# Mutating an antibody Fv against a STAS domain protein

The surface covered by this antibody was mostly helical, with a loop at its edge, and mixed hydrophobic patches with charged side chains. It belonged to a sulfate transporter/antisigma-factor antagonist STAS protein from Rhodospirillales.

Target: MGQDEIGDLGIIHLDGAQTLRTADETYSKLREEGGRYAVLEIDCLGVTEVDLSFIQMLIAARTRARSMGRTLRLAHPASGALLEALERGGFLTGIPDQATDQAFWLQPEKA

Starting Fv: VH: QVQLKESGPGLVAPSQSLSITCTVSGFFIKFQDFHWVRQPPGKGLEWLGVIDFEGDKYYNSALMSRVSISKDNSKSQVFLKMKSLQTDDTAMYYCARIDFLGGNLEPSFAYWGQGTSVTVSS VL: QAVVTQESALTTSPGETVTLTCRSSTGAVTTSNYANWVQEKPDHLFTGLIGGTSNRLPGVPARFSGSLIGDKAALTITGAQTEDEAIYFCALWYGNRAVFGGGTKLTVL

All structures and binding outcomes here were computational predictions, and none was measured. Numbering is sequential along each chain, without an antibody numbering scheme. Antibody residues are labelled VH or VL, and all others belong to the target.

In the starting model, VH F28 lay against L20 and S53, while VH F31 and VH F53 covered the neighbouring helical surface. VH E54 hydrogen-bonded to Y27 and paired with R31. CDR-H3 reached R62, T63 and R66, and VL R56 formed a salt bridge with D97. Each mutant was built from the best design so far and compared with it.

## 1. VH F53L and VH L105N

VH F53, in CDR-H2, had rested on A60 and T63, and VH L105, in CDR-H3, on R62 and T63. With both replaced, the modelled interface deteriorated sharply, and the starting design was retained.

No reliable complex emerged, so new contacts could not be assigned. Removing a ring and making a leucine polar probably stripped nonpolar cover from around T63, although the two effects could not be separated.

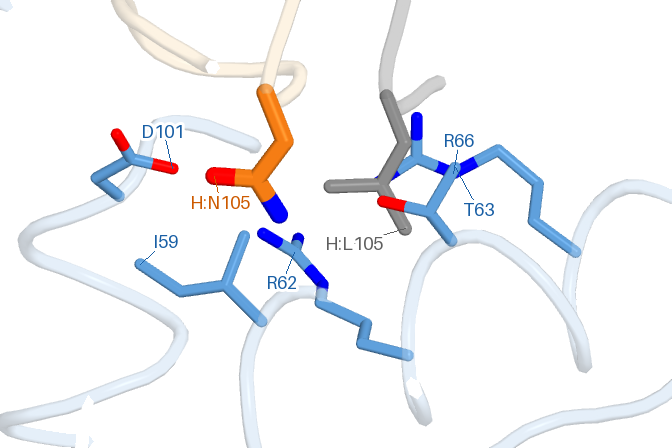
VH L105N is shown near R62, T63 and R66, with the old side chain in gray, the new one in orange and target residues in blue. Here and below, any dashes link polar atoms that lie close in one sampled model; the description keeps to bonds found in a majority of the models.

## 2. VH F31K

In CDR-H1, VH F31 had nestled among A23, Y27, Q56, M57 and A60. Lysine in its place was predicted to impair binding severely and was discarded.

The mutant could not be placed on the target with confidence. This largely nonpolar site probably suited a broad, flat ring much better than a flexible chain with a charge that is costly to bury.

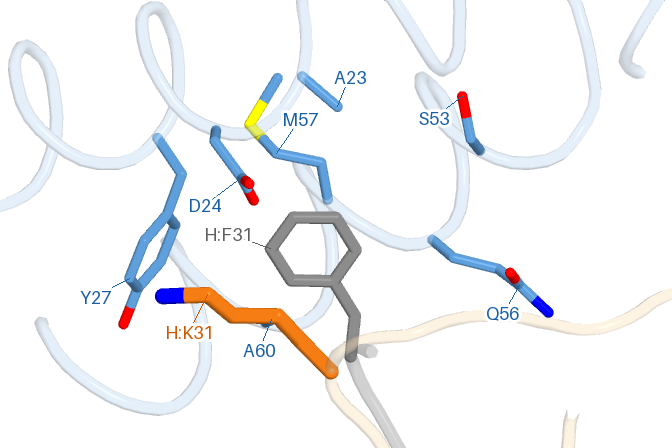
VH F31K is overlaid on the earlier pose among A23, Y27, Q56, M57 and A60.

## 3. VH K30R and VL L57F

VH K30 had lain against D24 and formed a salt bridge with it, while VL L57, in CDR-L2, only grazed Q98. The modelled interaction got stronger, making this double mutant the best design so far.

VH R30 kept the salt bridge, and VL F57 had no consistent target contact. The antibody also shifted: VH F100 gained L52, VH L101 gained F91 and VH L105 gained I59. In exchange, VH F53 and VH F100 left T63, and VH L105 left R62. The new hydrophobic contacts may have helped, but neither mutation could be credited alone.

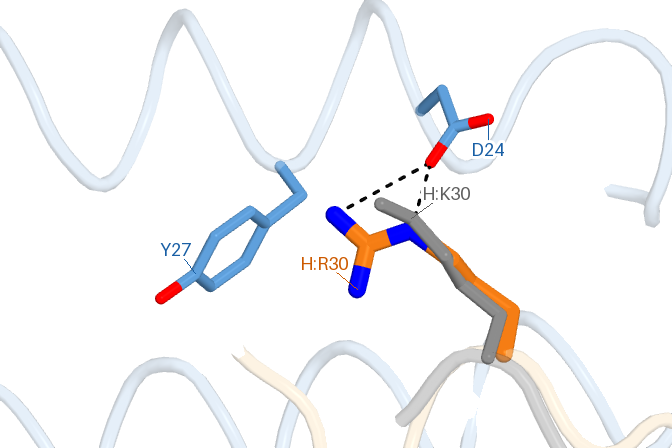
VH K30R is shown beside D24 and Y27.

## 4. VH P107G and VL F57L

Neither VH P107 nor VL F57 had touched the target consistently. Introducing glycine at the first and restoring leucine at the second weakened the modelled interaction, so both mutations were dropped.

The replacements made no lasting contacts either, yet VH F100 lost L52, and VH L105 lost I59 and A60. The effect therefore seemed indirect. Proline restricts a backbone and glycine frees it, so CDR-H3 may have loosened, though the VL reversion could also have contributed.

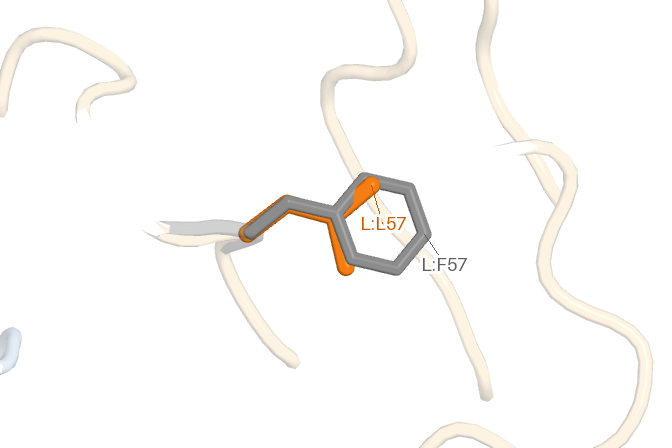
VL F57L is shown with the old binder overlaid on the new pose and no target residue near enough to draw.

## 5. VH R30H, VH Q32E and VH L105T

VH R30 had paired with D24, VH Q32 had brushed Q56, and VH L105 had covered I59, A60 and T63. The triple mutant was predicted to bind far more weakly and was set aside.

It yielded no dependable pose. Histidine, shorter than arginine and mostly neutral, was unlikely to sustain the salt bridge, and threonine offered less nonpolar surface than leucine. Either loss, or the added negative charge, could have mattered.

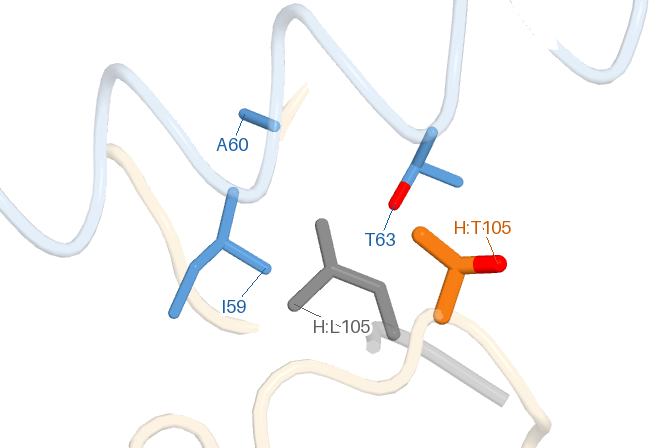
VH L105T is overlaid on the earlier pose near I59, A60 and T63.

## 6. VH G103E

VH G103, in CDR-H3, had made only glancing contact with I59, R62 and D101. Glutamate here improved the modelled interface and was carried forward.

VH E103 only skimmed R62, R66 and D101, forming no salt bridge. Elsewhere, VH F28 gained packing on L52 and a backbone hydrogen bond to Q56, and VH F53 regained T63. CDR-H3 gave up its packing on L52, F91 and I59. The benefit may have come from this reseating or from longer-range attraction to the arginines; direct contacts of the glutamate did not explain it.

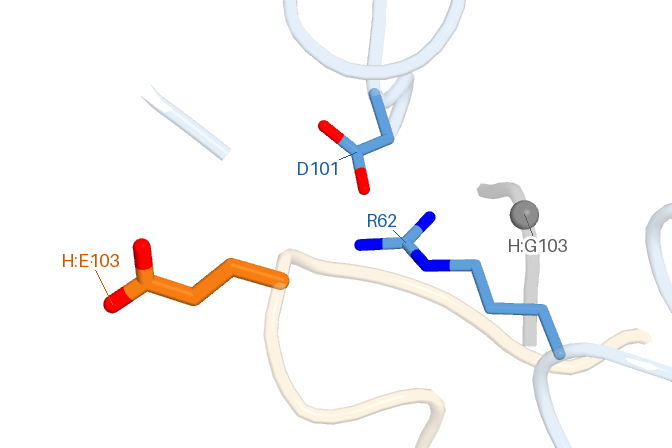
VH G103E is shown near R62 and D101, with the old binder overlaid on the new pose.

## 7. VH Q32I, VH F100Y and VH N104G

VH Q32 had lightly touched Q56, and VH F100 had rested on T63. VH N104 had lain against R66, hydrogen-bonding to it through both side chain and backbone. Together, the mutations were predicted to improve binding, and all three entered the best design so far.

VH I32 still only brushed Q56, and VH Y100 stayed on T63. VH G104 kept the backbone hydrogen bond to R66, suggesting that the asparagine side chain was dispensable. VH F53 gained R64, while VH L105 lost T63. Glycine may have let the loop settle more comfortably, but no single mutation was isolated as the cause.

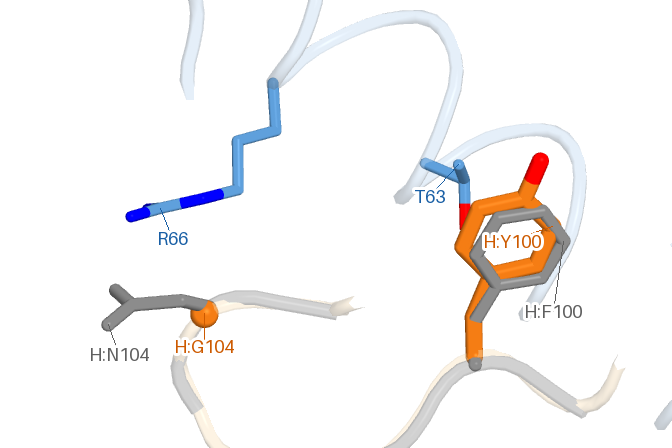
VH N104G and VH F100Y are shown with T63 and R66.

## 8. VH L105A

By this stage, VH L105 lay against R62 and R66. When it was trimmed to alanine, the modelled interaction got weaker, and leucine was kept.

VH A105 touched T63 and R66 but not R62, and the backbone hydrogen bond from VH G104 to R66 disappeared. Arginine has a nonpolar stem beneath its charged tip. Leucine probably packed against those stems and helped position the neighbouring backbone.

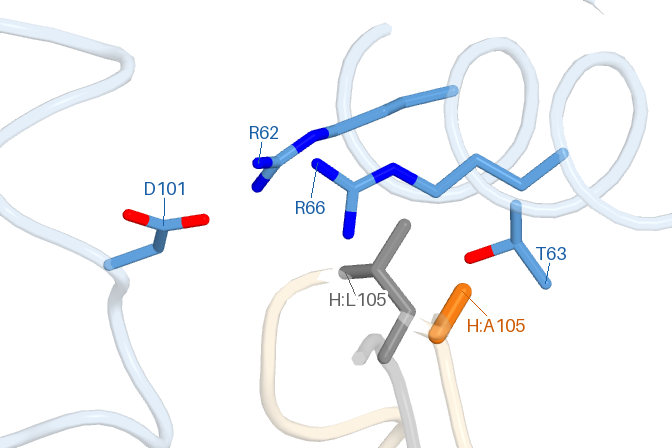
VH L105A is shown with R62, T63, R66 and D101.

## 9. VH Y100H and VH L105E

VH Y100 had packed against T63, and VH L105 against R62 and R66. The modelled interface deteriorated greatly with this pair, which was not retained.

VH E105 formed salt bridges with both arginines and touched T63, but VH H100 merely grazed Q56, I59 and F91. The pose shifted, bringing VH F53 onto Y27, VH L101 onto F91 and VH E103 close to the like-charged D101. VH F28 lost L52, VH F53 lost R64, and VH G104 lost its bond to R66. The new salt bridges apparently could not repay this disruption, whichever mutation caused it.

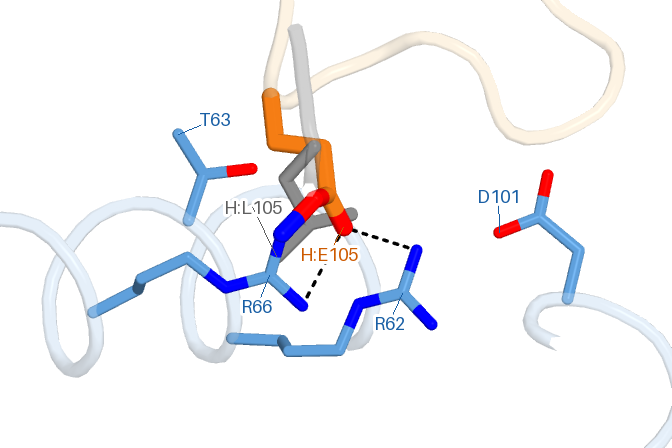
VH L105E is shown with R62, T63, R66 and D101.

## 10. VH G26F, VH F31S and VL R56G

VH G26 had sat at the edge of L52, and VL R56 now barely reached D97 and Q98. VH F31 still occupied its site between Y27, M57 and their neighbours. A large loss of binding was predicted, and the mutant was abandoned.

No credible pose was found. Serine could not fill the space left by the ring, a plausible cause given the result with VH F31K, although the other mutations may have added to it.

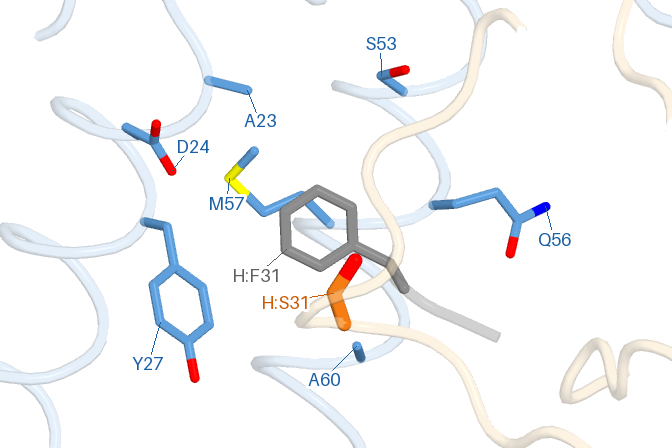
VH F31S is shown among A23, Y27, Q56, M57 and A60.

## 11. VH F53Q

The ring of VH F53 had spanned A60, T63 and R64. Glutamine was predicted to impair binding, so phenylalanine stayed.

VH Q53 still touched A60 and hydrogen-bonded to its backbone, but no longer packed on T63 or R64. The polar bond was probably a poor exchange for broad coverage of the helix.

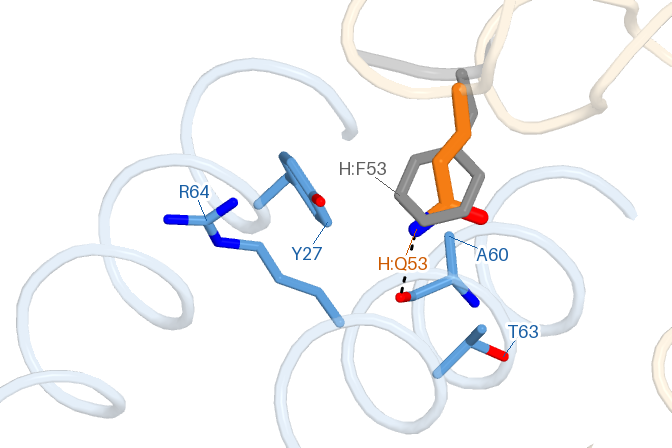
VH F53Q is shown with Y27, A60, T63 and R64.

## 12. VH I32N, VH E54D and VH L105I

VH I32 had grazed Q56, and VH L105 had covered R62 and R66. VH E54 had hydrogen-bonded to Y27, packed on Y27 and R31, and formed salt bridges with R31 and R64. The modelled interaction became weaker, and the best design so far was unchanged.

VH N32 gained a hydrogen bond to Q56. VH D54 kept the polar contacts but lost packing on R31, and VH I105 lost R62. VH E103 gained a salt bridge and a backbone hydrogen bond with R66, while VH G104 switched its bond to T63. Lost packing may have outweighed these polar gains, since such groups must first shed bound water.

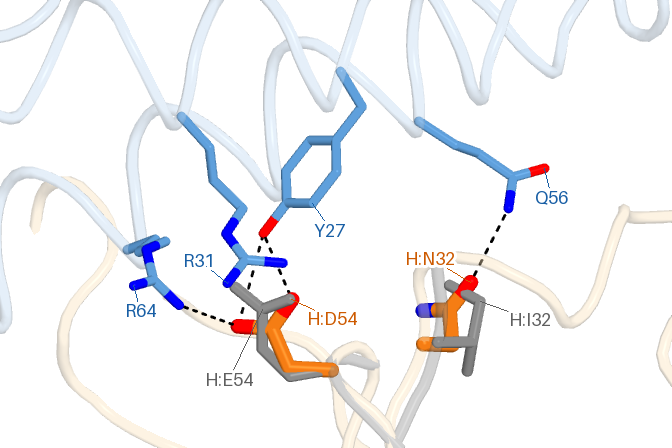
VH E54D and VH I32N are shown with Y27, R31, Q56 and R64.

## 13. VH I32R, VH F53L and VH G102P

VH I32 had only brushed Q56, and VH G102 had skirted A99 and D101, whereas VH F53 lay across A60, T63 and R64. This combination made the modelled interaction much weaker and was rejected.

VH R32 and VH P102 remained peripheral. VH L53 packed on Y27 instead of the ring's former partners, and VH F28 gained packing on Q56. As with VH F53Q, uncovering the helix was a likely cost, and proline may also have strained CDR-H3.

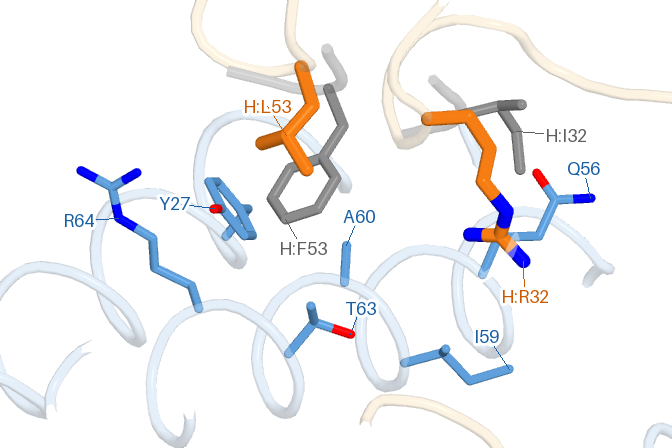
VH F53L and VH I32R are shown with Y27, Q56, A60, T63 and R64.

## 14. VH F28E, VH F31Q and VH Y100G

VH F28 had covered L20, L52 and S53, with its backbone bonded to Q56. VH F31 had filled the adjacent site, and VH Y100 had rested on T63. Replacing all three was predicted to impair binding drastically, and none of the mutations was kept.

The model offered no trustworthy arrangement. Losing these rings probably removed much of the hydrophobic interface, while glutamate would have faced leucines unable to balance its charge.

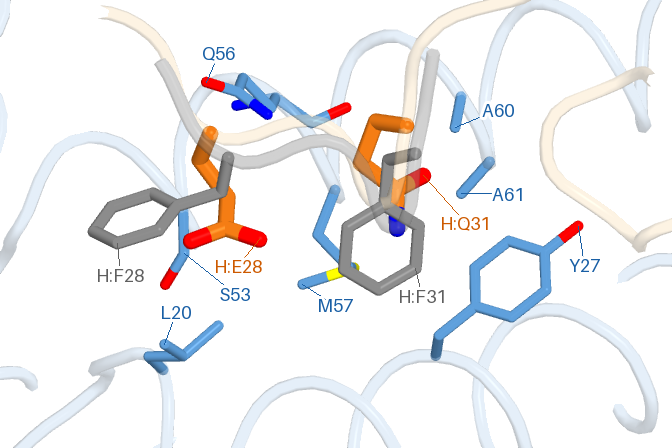
VH F31Q and VH F28E are overlaid on the earlier pose near L20, Y27, S53, Q56 and M57.

## 15. VL N55K

VL N55, in CDR-L2, had packed against A99 in the target's loop. Lysine left predicted binding essentially unchanged and was not adopted.

VL K55 only brushed D97 and Q98, with no salt bridge. VL P58 took up contact with A99, and VH L105 regained T63. These small exchanges at the margin probably balanced out.

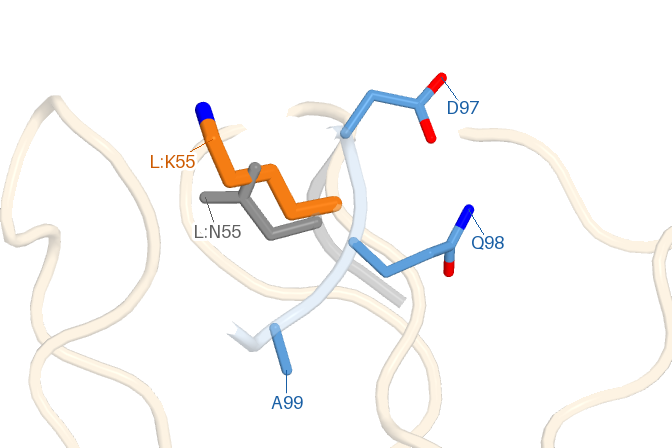
VL N55K is shown with D97, Q98 and A99.

## What the target wanted from a binder

The best design overall was mutant 7, carrying VH K30R, Q32I, F100Y, G103E and N104G together with VL L57F. Its interface was modelled with confidence, and its predicted binding was far stronger than at the start.

Final Fv: VH: QVQLKESGPGLVAPSQSLSITCTVSGFFIRFIDFHWVRQPPGKGLEWLGVIDFEGDKYYNSALMSRVSISKDNSKSQVFLKMKSLQTDDTAMYYCARIDYLGEGLEPSFAYWGQGTSVTVSS VL: QAVVTQESALTTSPGETVTLTCRSSTGAVTTSNYANWVQEKPDHLFTGLIGGTSNRFPGVPARFSGSLIGDKAALTITGAQTEDEAIYFCALWYGNRAVFGGGTKLTVL

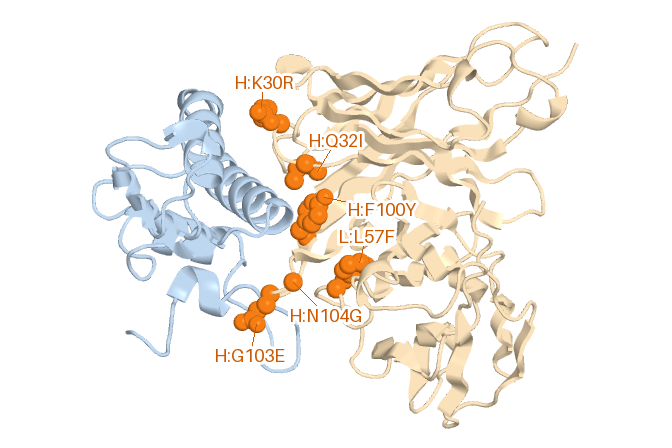
The final complex is shown with the target in pale blue, the binder in pale orange and side chains that differ from the start as orange spheres.

The predictions favored a VH-dominated interface built on nonpolar packing. Single mutations supported phenylalanine at VH 31 among A23, Y27, M57 and A60, phenylalanine at VH 53 across A60, T63 and R64, and leucine at VH 105 against R62 and R66. Rings at VH 28, over L20 and L52, and at VH 100, over T63, also appeared useful, though they were changed only in combinations.

Around this core, the favored design placed arginine at VH 30 opposite D24 and glutamate at VH 54 between R31 and R64. Glutamate was preferred to glycine at VH 103, while glycine sufficed at VH 104 for a backbone bond to R66. The predictions argued against shrinking the core side chains or making them polar or charged, even when the exchange added a hydrogen bond or salt bridge.